Antibody Fv variants against a DUF6129 domain-containing protein

The target was a DUF6129 domain-containing protein from Pseudomonadota, and the sequence used may be one domain of it. The site combined a helical patch near the N terminus, a central stretch of strand and loop, and the acidic C-terminal tail. All structures and binding effects described here were predicted by computer, and none was measured.

Target sequence: MMTPEQLASVVEQVTQHGLADSNLTYLRAHFPELHFTWCMDDDVCGPQPAAQGKGFNVYLVDGSNHCLCFTPSLEAASGVVIAELGEDDD

Starting Fv: VH: QVQLVQSGAEVKKPGASVKVSCKASGYLSRRSAIHWVRQAPGQGLEWMGWIFVGNGFTNYAQKVQGRVTMTADTSTSTAYMDLRSLRSDDTAVYYCARERLNDTMDVWGQGTTVTVSS VL: DIVMTQTPLSLSVTPGQPASISCKSSQSVQHPDGKNYLYWYLQKPGQPPQLLIYEGSNRFSGVPDRFSGSGSGTDFTLKISRVEAEDVGIYYCMQTFKLPDTFGQGTKVEIK

A model of the two together, with the target as the first chain:
Amino acid sequence: MMTPEQLASVVEQVTQHGLADSNLTYLRAHFPELHFTWCMDDDVCGPQPAAQGKGFNVYLVDGSNHCLCFTPSLEAASGVVIAELGEDDD
Amino acid sequence: QVQLVQSGAEVKKPGASVKVSCKASGYLSRRSAIHWVRQAPGQGLEWMGWIFVGNGFTNYAQKVQGRVTMTADTSTSTAYMDLRSLRSDDTAVYYCARERLNDTMDVWGQGTTVTVSS
Amino acid sequence: DIVMTQTPLSLSVTPGQPASISCKSSQSVQHPDGKNYLYWYLQKPGQPPQLLIYEGSNRFSGVPDRFSGSGSGTDFTLKISRVEAEDVGIYYCMQTFKLPDTFGQGTKVEIK
């Protein structure tokens, strides 16, 4: 169960302070009901982002069925994947 | 060695729009943000917003929210700031600045003077 | 919005003498991990701003070591140990801790 306000707060926090371990620890402490996972955006296949931020996309996940599945629904979400946009290769 | 080159000076009437361009002389990485900062005559710096090149995400200062659109064209390595419904207090020098990820605006354009007068 | 307040707003310095500029924020710009989201810029006459100090105390590449930043939380200081003619301009502090990014009013440094 995730609110639009919670999603917006997560996006702002990551936008302003980045994906460093200290900020992930901060996020987990301030949103103890949510799961936070980091990956590269190139590793995400299929879903559309639920939100976008500075250098990253956010995807919603539901972990209620013993597996972590992408969901389009804030009501079904138990966490997020924060997916970092990669460098250009050029 | 990246340089940001901005479009030339503009004179506009109240109610008009202005679109300022900011072209990178080198490659504009998708992990870059382009900030827009303006400076009214004799005044300090005022942050207007930024666009993240890689996903087009924007954030605007409240004072200009609803009147500004920031875009980036990676194929031409050019960012744009479109300010609509101009007022006389929009008269300023408008700067673009590139941020590498990690919050440093390390490269600035030369500035574009926009004059709004009746 | 986080208000950044600089003092003094104007400073007239004899060449070779030190200068000190204060920047105070209306709320902390320090993350719990200790990082300060505070930056110092110099705008020389007729030029765009240039970065001097990032994260409160780190000199940007190419910045002379006579420039130093210190402070944390809400109180920050830029010091110039020996002011030179090329240091003339307007100095700004800026925070990026909370949107919108905000600048101080600027401190004009002149040679007397």

HC and LC mark residues of the antibody's heavy and light chains, and residues without either label belong to the target. Numbering is sequential along each chain shown and follows no antibody scheme. Each mutant was made from, and compared with, the parent sequence, meaning the best design up to that point.

HC Ala33 to Val with LC His31 to Leu was predicted to be neutral. The valine packed against target Lys54, which the alanine had only grazed. The leucine kept the contact with His17 but could not replace the histidine's hydrogen bond to Asn23, and hydrogen bonds from the HC to Glu87 and the Phe56 backbone also disappeared. Gains and losses may have cancelled, or all may have been small. Neither mutation was kept.

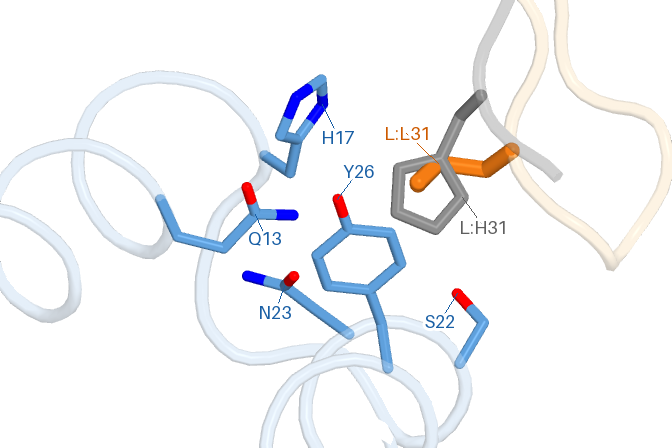
LC His31 to Leu near target His17, Asn23 and Tyr26, with the old side chain in gray, the new one in orange and target residues in blue. Each close-up shows one of several predicted models, with close polar atoms joined by dashes; the text goes by what most predictions agree on, which may be fewer bonds.

HC Asn55 to Gln with LC Thr96 to Asn ranked worse and was dropped. HC Asn55 had hydrogen bonded to the backbone of target Gly53 and Phe56 and rested against Leu85, while LC Thr96 had bonded to Gln16 through its own backbone. The mutant could not be placed reliably. A longer amide might overshoot its backbone partners, but this pair alone could not show which mutation was responsible.

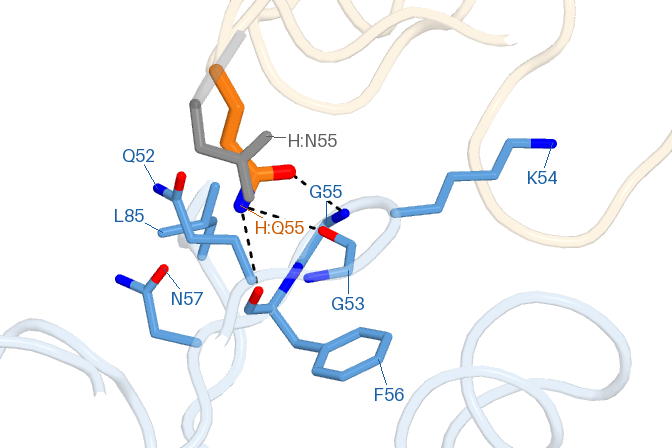
HC Asn55 to Gln beside target Gly53, Phe56 and Leu85.

HC Tyr27 to Arg with HC Arg31 to Ile underperformed in silico. In the parent sequence, the tyrosine hydrogen bonded to target Asp88, and HC Arg31 formed salt bridges with Glu84 and Glu87 and bonded to the Leu85 backbone. The new contacts were uncertain. Isoleucine can make none of those polar interactions with the acidic tail, a plausible cost, although the two mutations were not separated.

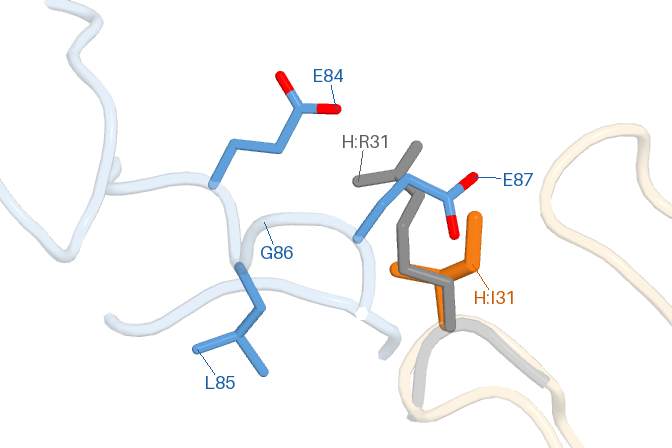
HC Arg31 to Ile, laid onto the parent's pose, with target Glu84, Leu85, Gly86 and Glu87.

HC Trp50 to Gln was predicted to be deleterious. The indole had lain against target Thr15 and Lys54, spanning the helical patch and the central loop. No dependable pose emerged for the mutant, but a smaller, polar glutamine probably could not cover the same surface.

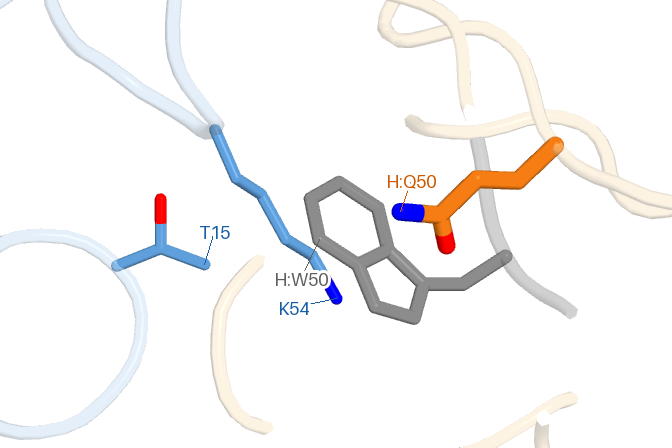
HC Trp50 to Gln with target Thr15 and Lys54.

LC Tyr37 to Arg ranked about level with the parent sequence, which was retained. The tyrosine had packed against target His17, whereas the arginine only brushed Gln16. Among other shifts, LC His31 gained a hydrogen bond to His17 and LC Asp33 lost hold of Ser22. Such rearrangement may have made up for the missing ring.

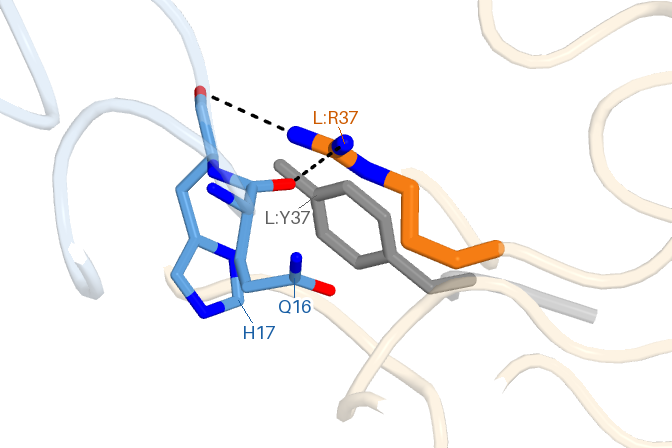
LC Tyr37 to Arg near target Gln16 and His17.

With HC Phe52 to Tyr, the design ranked worse. This CDR-H2 phenylalanine had sat against target Lys54, Gly55 and Leu85. Tyrosine adds only a hydroxyl, so the ring's tip may have lacked room or a partner for a polar group, though the mutant's structure was too uncertain to confirm this.

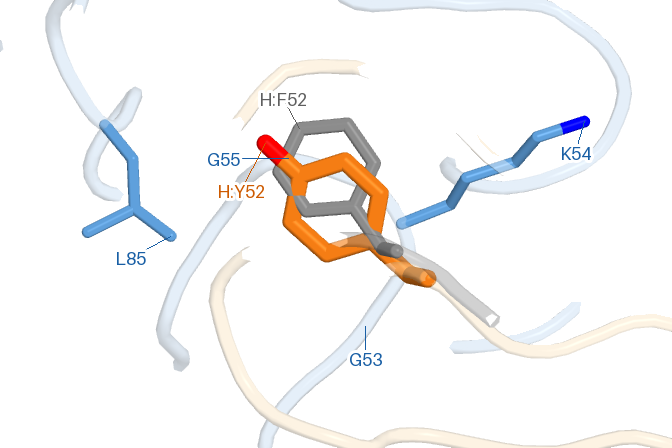
HC Phe52 to Tyr among target Gly53, Lys54, Gly55 and Leu85.

HC His35 to Ile with HC Leu101 to Asn was neutral in silico and was not carried forward. Both positions were marginal in these models: the first gave up a faint contact with target Lys54, and the second acquired one with Glu87. Elsewhere, new LC hydrogen bonds to Gln16 and the His17 backbone may have offset the loss of the salt bridge between HC Arg31 and Glu87.

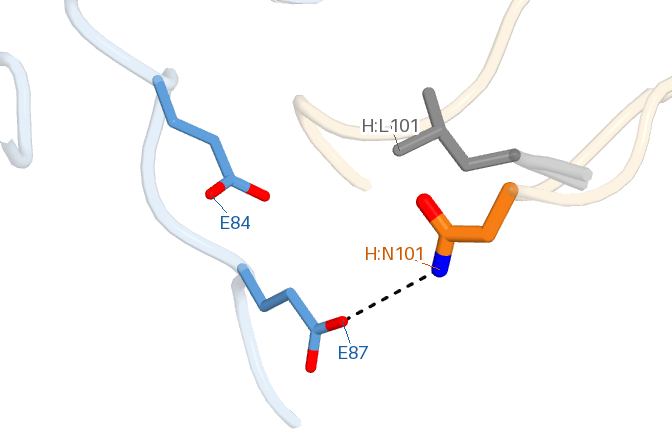
HC Leu101 to Asn with target Glu84 and Glu87.

LC Tyr37 to His left the ranking essentially unchanged. The imidazole preserved the packing against target His17 and added a hydrogen bond to it, while HC Phe52 lost contact with Leu85. With tyrosine, arginine and histidine ranking alike, this position appeared tolerant, and the tyrosine stayed.

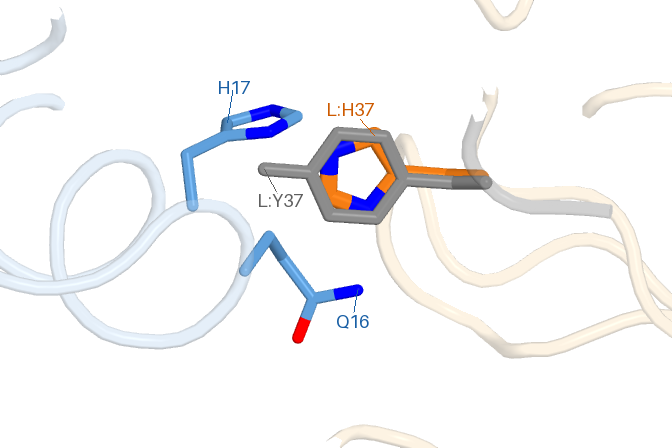
LC Tyr37 to His beside target Gln16 and His17.

HC Phe57 to His with LC Asp33 to Asn was also predicted to be neutral, and neither was adopted. The histidine still lay against target Gln52 and Gly53 and added a hydrogen bond to the Gln52 backbone. The asparagine bonded to Ser22 as the aspartate had, suggesting that this contact needed no charge. Hydrogen bonds from the HC to Glu87 and the Phe56 backbone were lost.

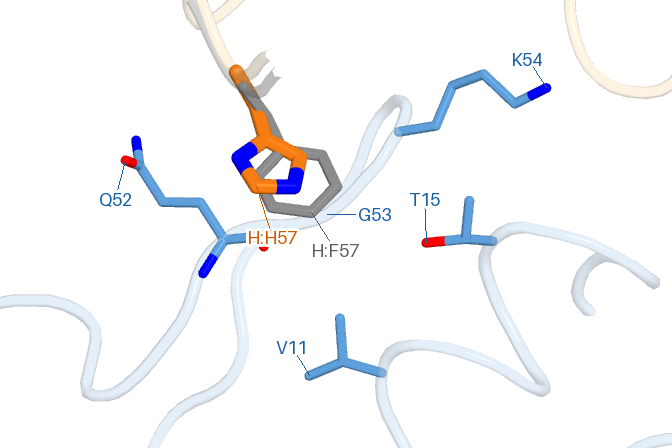
HC Phe57 to His near target Thr15, Gln52, Gly53 and Lys54.

HC Arg30 to Glu underperformed the parent sequence in silico. The arginine had rested against target Asp88, and the glutamate's contacts could not be modelled with confidence. Reversing the charge beside a tail rich in glutamate and aspartate probably introduced repulsion.

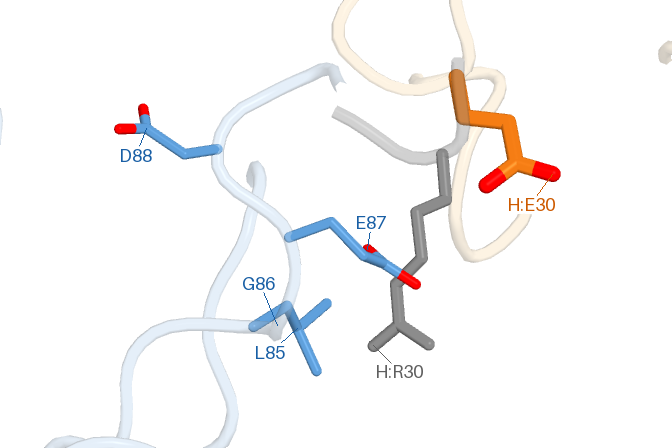
HC Arg30 to Glu alongside target Leu85, Gly86, Glu87 and Asp88.

LC His31 to Leu, this time alone, ranked about the same as the parent sequence and was set aside. Packing against target His17 again survived, while the hydrogen bond to Asn23 was lost, as were HC contacts with Phe56, Leu85 and Gly86. The Asn23 bond therefore seemed to contribute little.

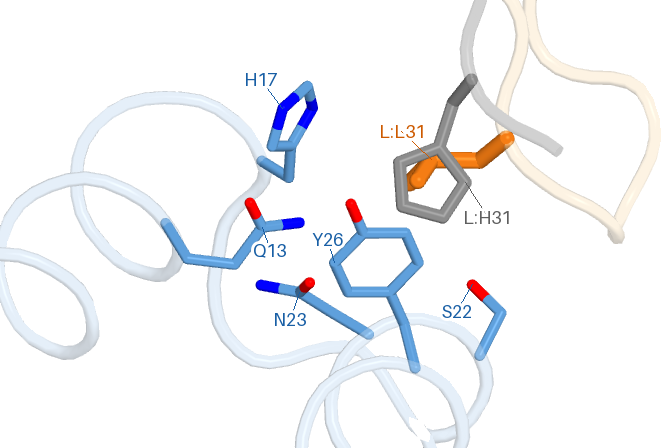
LC His31 to Leu with target His17, Ser22, Asn23 and Tyr26.

HC Arg30 to Tyr with HC Glu99 to Trp ranked far worse. The pair removed both a positive charge next to target Asp88 and a CDR-H3 salt bridge to Lys54, putting bulky aromatics in their place. No reliable complex was obtained. Lost charge pairing and crowding were both plausible causes, and the share of each mutation remained unknown.

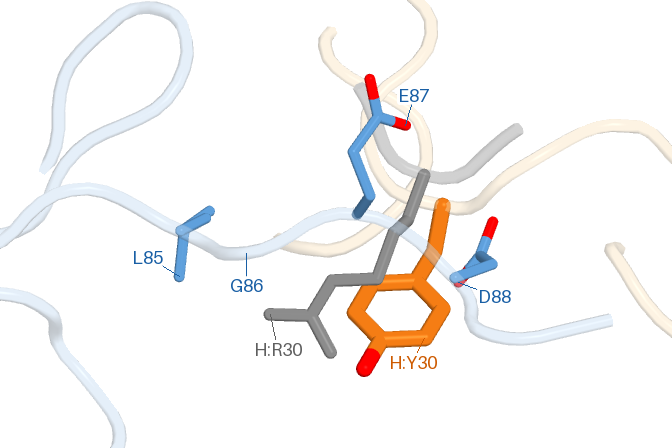
HC Arg30 to Tyr, laid onto the parent's pose, near target Glu87 and Asp88.

HC Gly54 to Phe was predicted to be strongly deleterious. The glycine had made only glancing contact with target Leu85, which did not explain so large a drop, and the mutant gave no trustworthy pose. The CDR-H2 turn may have needed glycine's backbone flexibility, or had no space for a ring.

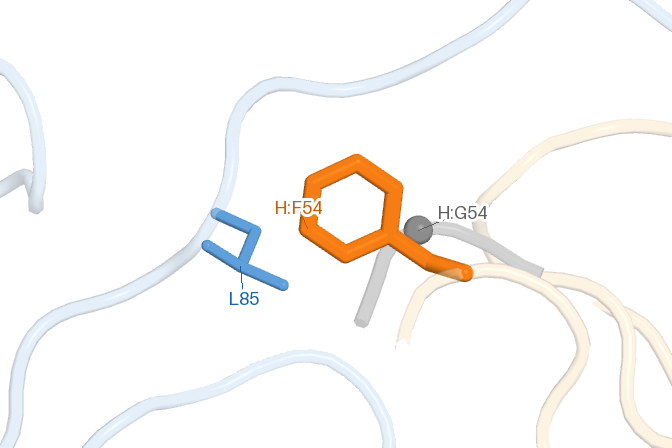
HC Gly54 to Phe next to target Leu85.

LC Leu99 to Asn ranked better, and this mutant replaced the starting Fv as the parent sequence. The CDR-L3 leucine had packed against target Gln16, which the asparagine scarcely reached. Elsewhere, HC Arg30 gained a salt bridge to Asp88 and LC Tyr37 a hydrogen bond to the His17 backbone, while HC Phe52 lost contact with Leu85. The local contacts did not explain the gain, although a small amide may have suited this polar edge better than a hydrophobic side chain.

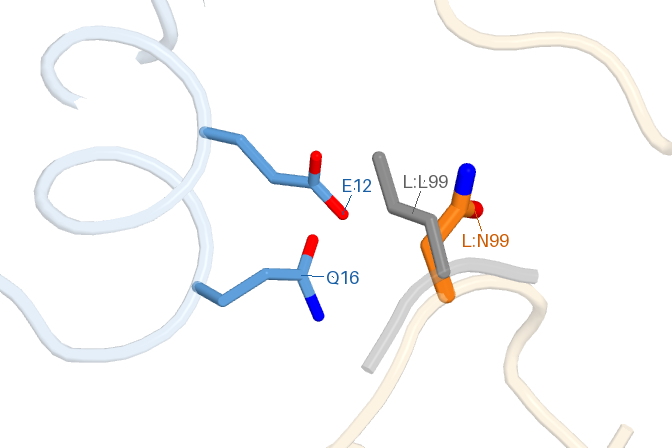
LC Leu99 to Asn with target Glu12 and Gln16.

LC His31 to Phe outperformed the new parent sequence in silico and was kept. In that parent the histidine packed only against target His17, whereas the phenylalanine also reached Ser22, Asn23 and Tyr26. The newly gained HC Arg30 salt bridge and LC Tyr37 hydrogen bond disappeared. Since leucine had been neutral here, the benefit probably came from a broad ring covering more of the helical patch, beyond hydrophobicity alone.

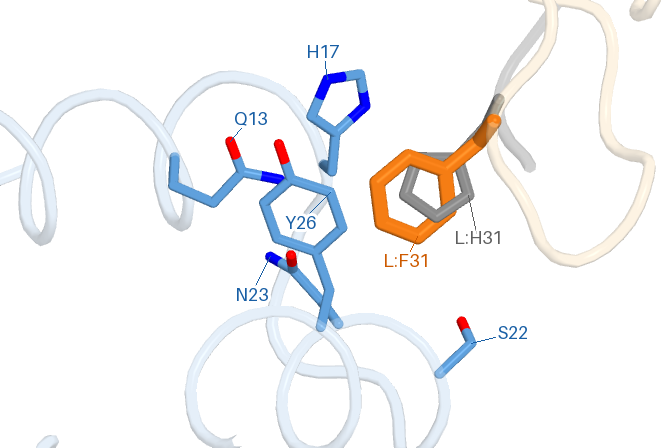
LC His31 to Phe among target His17, Ser22, Asn23 and Tyr26.

HC Ala33 to Val with HC Phe57 to Val was predicted to be beneficial, and both entered the parent sequence. HC Val33 turned a slight touch on target Lys54 into packing, and HC Val57 held the contacts with Gln52 and Gly53 using less bulk. HC Arg31 lost its salt bridge to Glu87. A closer fit around the central loop was a possible reason, but neither mutation was tested alone, and HC Val33 had earlier belonged to a neutral pair.

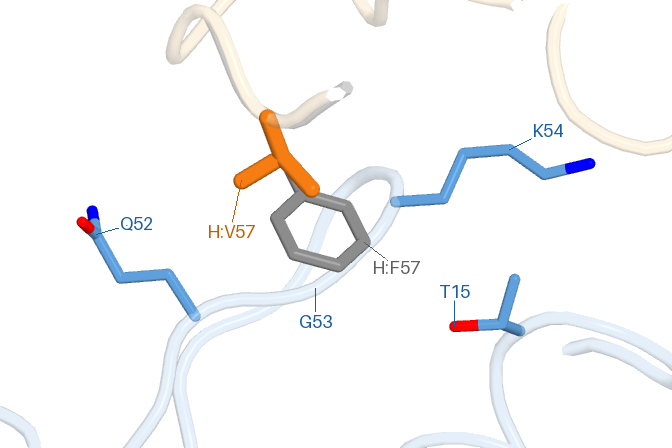
HC Phe57 to Val near target Thr15, Gln52, Gly53 and Lys54.

LC Thr96 to Asn made no appreciable difference to the ranking and was not kept. Both residues hydrogen bonded to target Gln16 through their backbone, which likely explained the tolerance. This pointed to HC Asn55 to Gln as the costly half of the earlier pair, although the parent sequence had since changed.

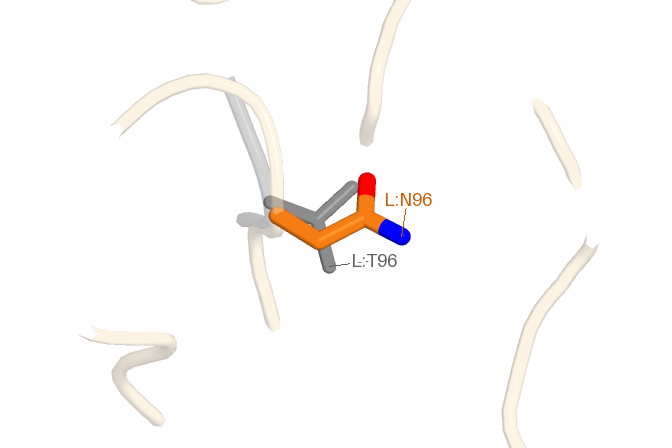
LC Thr96 to Asn, with no target residue close enough to be drawn.

The best design overall carried HC Ala33 to Val, HC Phe57 to Val, LC His31 to Phe and LC Leu99 to Asn. It ranked far better than the starting Fv, and its interface was predicted with confidence.

Final Fv: VH: QVQLVQSGAEVKKPGASVKVSCKASGYLSRRSVIHWVRQAPGQGLEWMGWIFVGNGVTNYAQKVQGRVTMTADTSTSTAYMDLRSLRSDDTAVYYCARERLNDTMDVWGQGTTVTVSS VL: DIVMTQTPLSLSVTPGQPASISCKSSQSVQFPDGKNYLYWYLQKPGQPPQLLIYEGSNRFSGVPDRFSGSGSGTDFTLKISRVEAEDVGIYYCMQTFKNPDTFGQGTKVEIK

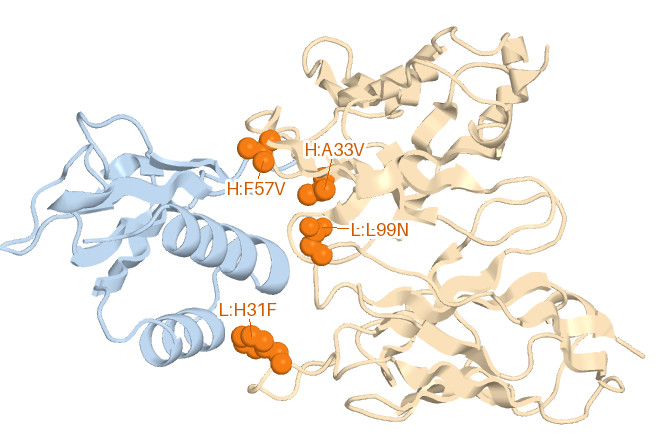
The whole final complex, with the target in pale blue, the binder in pale orange and side chains that differ from the start as orange spheres.

Taken together, the predictions favored a binder that surrounded target Lys54, with an acid at HC 99 for its charge and with HC Val33, HC Trp50, HC Phe52 and HC Leu101 packed around it. Nearby, they favored glycine at HC 54 and a short amide at HC 55 to meet the target backbone, with valine at HC 57 supported only alongside HC Val33. The acidic tail was best matched by HC Tyr27 and arginines at HC 30 and HC 31. On the helical patch, the models preferred phenylalanine at LC 31 and a small polar residue at LC 99, while LC 96 and LC 97 held Gln16 and His17 through backbone hydrogen bonds.

The predictions argued against an acid at HC 30, glutamine at HC 50, a hydroxyl on the HC 52 ring and especially bulk at HC 54. On the evidence of paired mutations, they also disfavored lengthening HC Asn55 or giving up the charges of HC Arg31 and HC Glu99. Mutants that added a hydrogen bond at LC 37 or HC 57 through histidine brought no predicted gain.